# Swapping side chains in an antibody against an iron-sulfur protein

The target is a 4Fe-4S dicluster domain-containing protein from an uncultured Roseibium species, or possibly one domain of it. The binder is an antibody Fv.

Target sequence: MTLVITSTCIDVKDGVCTTVCPVDCIYEGERMFYIHPTECIECGMCESICPVDAIRYADEVEDEQRPFLALNEAAFLGGSGTVEEPGGWKKGDKPLKDPDELSVLVKRYSKEEVV

Starting design: VH: EVQLVESGGGVVQPGGSLRLSCVASGFTFSDYNMNWVRQAPGKGLEWVAFVRNKRNKKYYAESVRGRFTISRDDSKNTVFLQMDSLRPEDTAIYYCAKESFLEGPDGLTPLFDHWGQGTLVTVSS VL: QSALTQPASVSGSPGQSITISCTGTSSDTRLFFYLSWYRQHPGEAPKAIIFDVSTRPSGISNRFSGSKFGNTASLTISGLQAEDEADYYCAAHLSNRNRLFGGGTKVTVL

In silico complex, binder last:
């Protein structure tokens, strides 16, 4: 199991979580950060320090936030559909592309969606 | 000046209950995770329980899971430990500890940077 | 049994250097990511003296130093003084769900 970044990170991107990760498995995306599902060692320090409380142990993710389990993994999928291991993130690295599903999830968590 | 003051200790029979309190001052309590750590007489330190700021998420040592409940009231700058089904092996000084993240060579790292003076719990017939 | 093993006691004379070891099991690599040391004088609460293996919090004498080699962390006290007589604990913040202390080392100043 891993830690997972959820909806309150979107468009906040505080980033303090990257400063506590001992294996550098937290990667900057365009609108949020993502935790690599197999590089993560489950220490949970990122969950402890996040100022917007965006991070969960995977087995503790609320039902309404569960789509973020797949979203965090999707940020690391290669063309073959397998999870790639970039080998760690450093400040200044090129941001990952946000998965296409993020825009769908943003609507789901938007305060005001009017038709 | 950071201060942590524990209270609520005492003598109780096995199977009894106690509620410990820890009142904090000198820092923004709601920004910090809090812990209980205990020390049996003549023995070492043992972590007991953790409560996260904001979401109030809680974790426990296996030795106390199901018997102890940690909680916090940020409006009163207080963390609590409800201890039920007490056993003689729960006899200890109970400390509350503030968890801080400090700048080190490897980034921000956690530390119990402030401790109270503790409150004694004695479980005996 | 603790996953962090310390000697039960270490002694030295005033002015000498002593070293306290904290040895982890080889099976859990997380033991030394967030390793700290606490000093406890008799009848007092613990006080942090080292974090992140080797860093001193503000106000801690440079006579205290920490290091790591392999699966062993070490606390060294140089220029030993009477007030260094205390119990010393290494501690690992493994996760939010688990924090470990070593068994403690009693330091005696002869």
């Amino acid at each position: 199991m891993t830690l997972v970044i959820t909806s309150t990170c979107i468009d906040v991107k505080d980033g303090v979580c990257t400063t506590v990760c001992p294996v550098d498995c937290i990667y900057e995306g365009e609108r949020m950060f993502y935790i690599h599902p197999t590089e993560c060692i489950e220490c949970g320090m990122c969950e402890s320090i996040c100022p917007v409380d965006a991070i969960r142990y995977a087995d503790e993710v609320e039902d309404e936030q569960r789509p973020f389990l797949a979203l965090n993994e999707a940020a690391f999928l290669g063309g073959s559909g397998t999870v790639e291991e970039p080998g760690g993130w450093k400040k200044g690295d090129k941001p990952l592309k946000d998965p296409d599903e993020l825009s769908v999830l943003v609507k789901r968590y938007s305060k005001e969606e009017v038709v | 000046e950071v201060q942590l003051v524990e209270s609520g200790g005492g003598v109780v029979q096995p199977g009894g209950s106690l509620r410990l309190s820890c009142v904090a001052s000198g820092f923004t309590f709601s920004d910090y995770n809090m812990n209980w750590v205990r020390q049996a007489p003549g023995k070492g330190l043992e972590w007991v329980a953790f409560v996260r700021n904001k979401r109030n998420k809680k974790y426990y040592a296996e030795s106390v899971r199901g018997r102890f409940t940690i909680s916090r009231d940020d409006s009163k700058n207080t963390v609590f430990l409800q201890m039920d089904s007490l056993r003689p092996e729960d006899t200890a000084i109970y400390y509350c500890a503030k968890e801080s993240f400090l700048e080190g060579p490897d980034g921000l790292t956690p530390l119990f940077d402030h401790w109270g003076q503790g409150t004694l719990v004695t479980v005996s017939s | 049994q603790s996953a962090l093993t310390q000697p039960a006691s270490v002694s030295g004379s005033p002015g000498q250097s002593i070293t306290i070891s904290c040895t982890g099991t080889s099976s859990d690599t997380r033991l030394f990511f967030y390793l700290s040391w606490y000093r406890q004088h008799p009848g007092e609460a613990p006080k942090a003296i080292i974090f992140d293996v080797s860093t001193r919090p503000s106000g801690i004498s440079n006579r205290f130093s920490g290091s790591k080699f392999g699966n062993t962390a070490s606390l060294t006290i140089s220029g030993l003084q009477a007030e260094d007589e205390a119990d010393y604990y290494c501690a690992a913040h493994l996760s939010n769900r688990n924090r470990l202390f070593g068994g403690g080392t009693k330091v005696t100043v002869l």

The site combines a largely hydrophobic patch (V20, P22, V23, I41, C43, M45 and I49) with an acidic stretch (E47, D53, D59 and E60) that also includes R56 and Y57.

Binder residues are marked HC for heavy chain or LC for light chain, and unmarked residues belong to the target. Numbering is sequential along each chain, with no antibody scheme. All structures are modelled, so every effect on binding is a prediction rather than a measurement. Each variant is built on and compared with the baseline, the best design so far.

## What does HC L108->I + LC R97->L do?

Prediction: The variant scores far below the baseline.

Originally, HC L108 rests against T19 and shares a backbone hydrogen bond with it, while LC R97 touches Y57 and forms salt bridges with D59 and E60. Leucine cannot pair with those acids, which may matter, but the variant has no reliable pose and neither swap can be singled out.

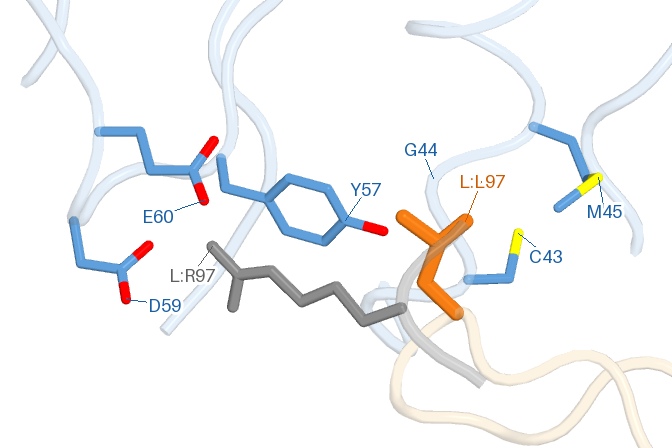
LC R97->L near Y57, D59 and E60, with the variant laid onto the earlier pose (old side chain gray, new orange, target blue). Here and below, any dashes link polar atoms that lie close in one sampled model; the description keeps to bonds found in a majority of the models.

## How does LC Y34->F fare?

Prediction: The modelled interface improves, and this variant becomes the baseline.

The tyrosine, in CDR-L1, contacts P22 and M45 and hydrogen-bonds to the V20 backbone. Phenylalanine gives up that bond, keeps both contacts and adds C43. This nonpolar patch apparently suits a ring with no hydroxyl to bury.

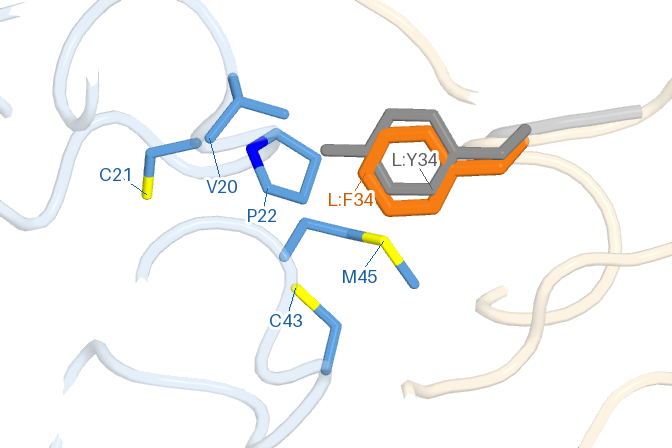
LC Y34->F beside V20, P22, C43 and M45.

## What happens with HC N33->L + HC K57->L?

Prediction: The calculation strongly disfavors the pair.

HC position 33 only grazes S48 with either side chain. HC K57 forms a salt bridge with E60, whereas leucine merely brushes E47 and E60. Losing a positive charge beside these acids is a plausible cost, though the swaps are not tested separately.

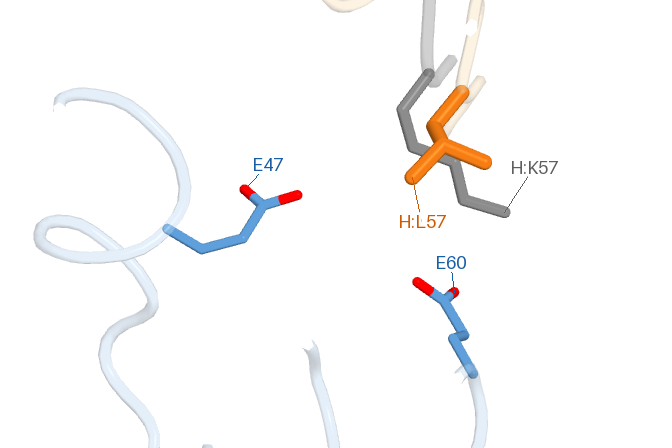
HC K57->L near E47 and E60.

## What about HC Y59->V + LC F34->L?

Prediction: This is a much poorer predicted binder.

In the baseline, HC Y59 lies against Y57 and hydrogen-bonds to E60, and LC F34 covers P22, C43 and M45. Smaller aliphatic side chains may fill these spaces less well than rings, but the model cannot place the variant with confidence.

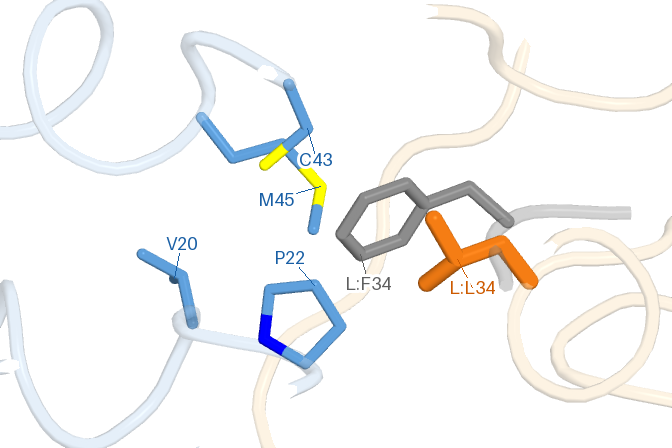
LC F34->L beside P22, C43 and M45.

## Where does HC R52->G + LC S95->R land?

Prediction: The modelled interface deteriorates sharply.

HC R52 forms salt bridges with E47 and D53 and hydrogen-bonds to the E47 and C50 backbones; glycine makes no lasting contact. At LC position 95, arginine touches I41 where serine touches C43. Either change could be responsible.

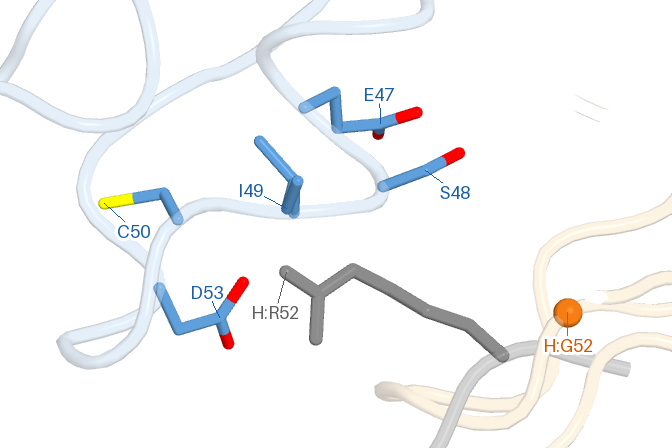
HC R52->G near E47, C50 and D53.

## What does LC S95->K do alone?

Prediction: It scores far below the baseline.

Like arginine, lysine trades C43 for I41. Elsewhere, HC Y59 lets go of E60 and HC L108 loses its packing against T19. A long side chain here seems to shift the wider interface, so the previous result cannot simply be blamed on removing HC R52.

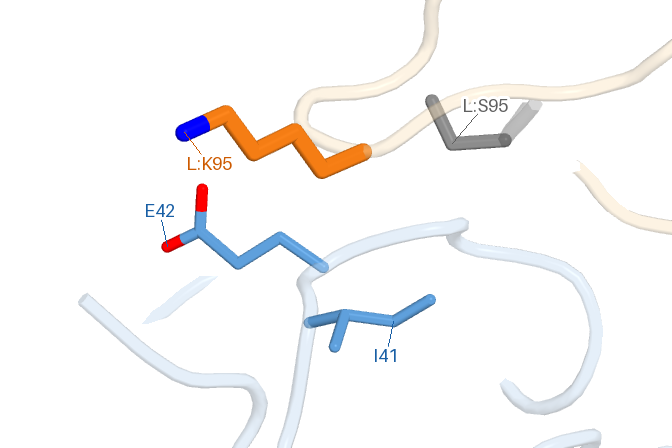
LC S95->K near I41 and E42, with the old binder laid onto the new pose.

## How does HC L108->E compare?

Prediction: It scores about level with the baseline and is not carried forward.

Glutamate keeps leucine's backbone bond to T19 and its contacts with T19 and I49, and adds V20. Elsewhere, HC N33 gains a hydrogen bond to S48 while HC R52 loses its E47 salt bridge. This CDR-H3 position may tolerate a charge because part of its grip comes from the main chain.

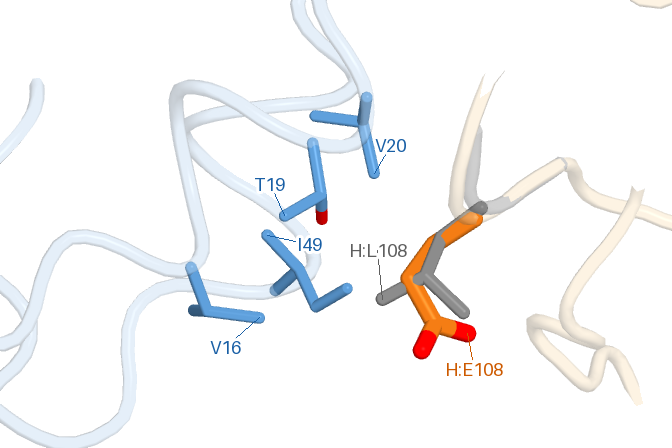
HC L108->E beside T19, V20 and I49.

## What comes of HC K57->R + LC S95->W?

Prediction: The pair is disfavored by the calculation.

Arginine keeps lysine's charge but loses the E60 salt bridge and sits near the positive R56. Tryptophan finds no stable contact in place of serine's with C43, and neighboring LC N96 loses its bonds to the C43 and G44 backbones. Charge repulsion and excess bulk are both possible causes.

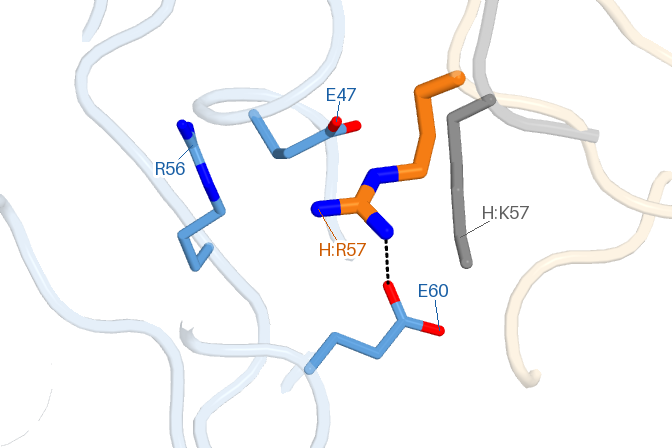
HC K57->R near E47, R56 and E60.

## How does HC L108->Y + LC R97->W fare?

Prediction: The result is a far poorer predicted binder.

Tyrosine holds on to T19 but loses leucine's contact with I49. Tryptophan still touches Y57 but cannot replace arginine's salt bridges to D59 and E60. Both variants lacking LC R97 do badly, suggesting that its charge matters, although both also change HC position 108.

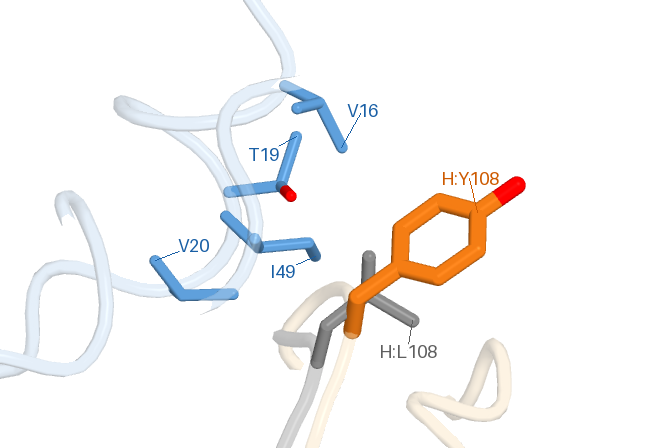
HC L108->Y beside V16, T19 and I49.

## What happens with HC L108->F + LC F33->W?

Prediction: The modelled interface deteriorates.

Phenylalanine likewise keeps T19 and loses I49. Tryptophan covers the same P22, V23 and I41 as LC F33, while LC R30 slips off I41. The larger rings gain no new partners, and either lost contact might account for the decline.

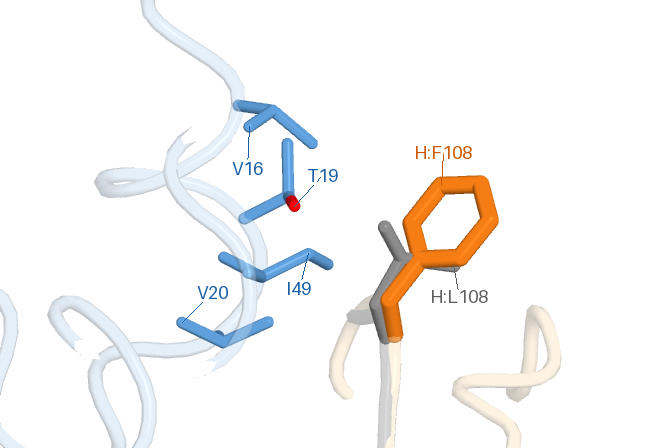
HC L108->F beside V16, T19 and I49.

## What about HC L108->Y + LC N96->Q?

Prediction: The calculation favors this pair, and both swaps enter the baseline.

This time tyrosine leans on V16 and I49 while keeping the T19 backbone bond. Glutamine, one carbon longer than asparagine, preserves the hydrogen bonds to C43, G44, E47 and S48 but drops a contact with Y57. HC N33 also gains a bond to S48. The same tyrosine swap appears in a much poorer variant, so the accompanying change evidently matters, but neither swap earns sole credit.

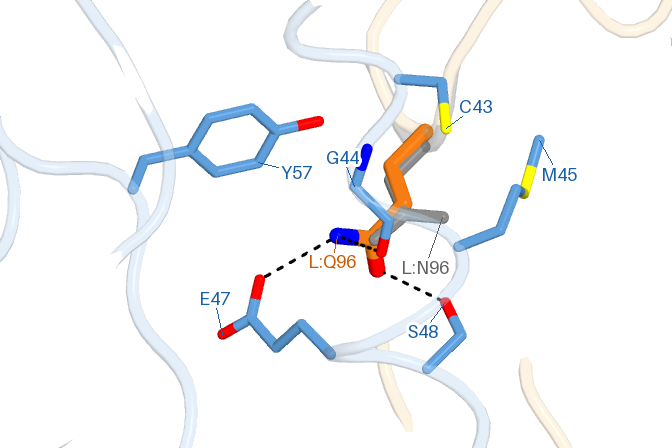
LC N96->Q among C43, G44, E47 and S48.

## What does HC F101->Q do?

Prediction: The swap is heavily disfavored by the calculation.

The phenylalanine ring in CDR-H3 spans V20, M45, S48 and I49, whereas glutamine reaches only M45. HC K57 also loses its E60 salt bridge. A flexible, polar side chain is probably a poor cover for this mostly hydrophobic surface.

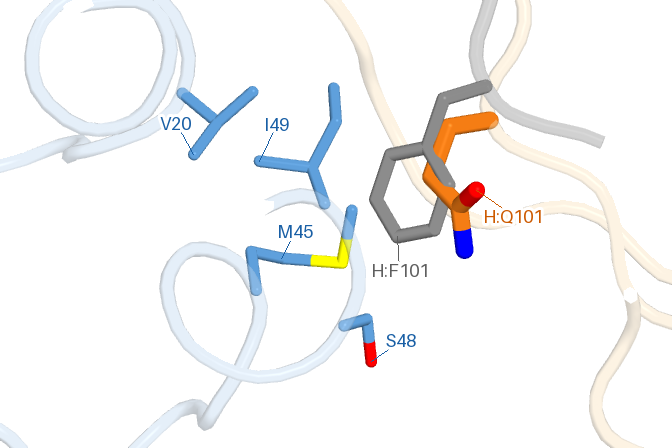
HC F101->Q beside V20, M45, S48 and I49.

## Where does LC R99->W land?

Prediction: This variant scores far below the baseline.

Arginine only skims M45, and tryptophan has no consistent target contact. HC N33 loses its bond to S48 and HC K54 its contact with D53, but the contacts do not readily explain so large a drop.

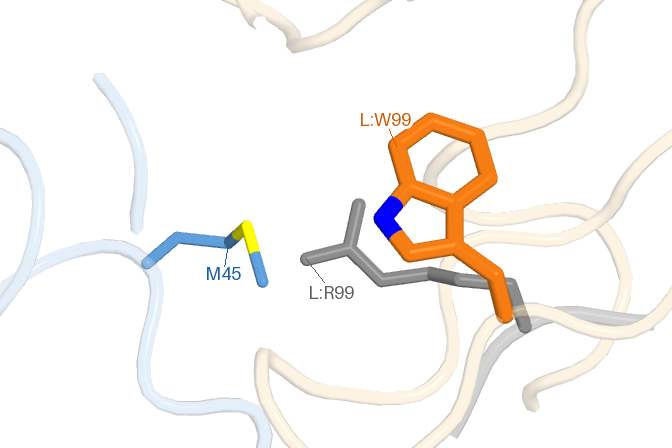
LC R99->W near M45.

## How does HC R52->L + HC Y108->N compare?

Prediction: It is a better predicted binder and becomes the baseline.

Leucine gives up arginine's salt bridges to E47 and D53 but, unlike glycine, stays against E47 and S48. Asparagine loses tyrosine's V16 contact, keeps I49 and the T19 backbone bond, and adds a further hydrogen bond to T19. Meanwhile, HC Y59 switches its hydrogen bond from E60 to E47, and HC K54 bonds to the S48 backbone. These gains may outweigh the lost charge pairs, though each swap's share is unknown.

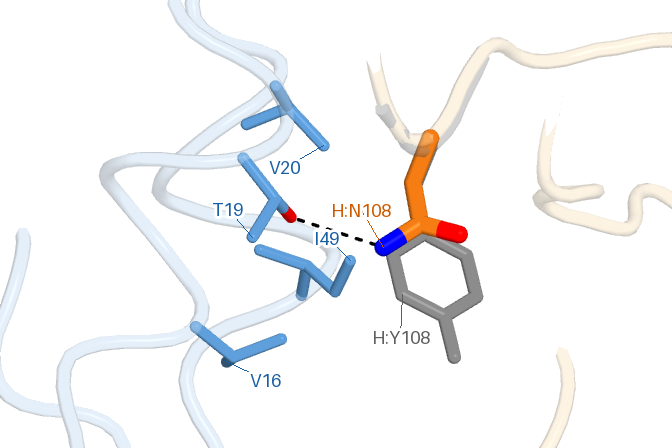
HC Y108->N beside V16, T19 and I49.

## The final design: HC R52->L + HC L108->N + LC Y34->F + LC N96->Q

This last baseline is the best overall, and its predicted binding is far better than the starting design's.

Final sequence: VH: EVQLVESGGGVVQPGGSLRLSCVASGFTFSDYNMNWVRQAPGKGLEWVAFVLNKRNKKYYAESVRGRFTISRDDSKNTVFLQMDSLRPEDTAIYYCAKESFLEGPDGNTPLFDHWGQGTLVTVSS VL: QSALTQPASVSGSPGQSITISCTGTSSDTRLFFFLSWYRQHPGEAPKAIIFDVSTRPSGISNRFSGSKFGNTASLTISGLQAEDEADYYCAAHLSQRNRLFGGGTKVTVL

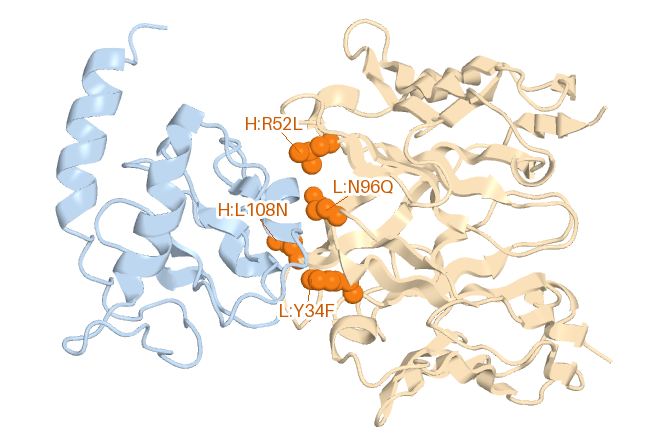
The final complex, with the target pale blue, the binder pale orange and side chains that differ from the start as orange spheres.

## What this target wants from a binder

Over the hydrophobic patch, the predictions favor phenylalanine at HC 101 and LC 34, each supported by a single swap. Beside C43 they favor the small LC S95, with LC Q96 hydrogen-bonding along C43, G44, E47 and S48.

Near D59 and E60, they favor keeping LC R97 and HC K57, along with the aromatic HC Y59 against Y57, though that evidence comes from paired swaps. Not every salt bridge is needed: HC 52 accepts leucine in a design where HC R55 still pairs with E47 and D53. HC 108 keeps its backbone bond to T19 with varied side chains, and the favored versions also reach I49.

The calculations argue against long or bulky residues at LC 95, trading the HC F101 ring for a polar amide, removing the positive charges facing E60, and putting tryptophan in place of LC R99, even though that arginine hardly meets the target.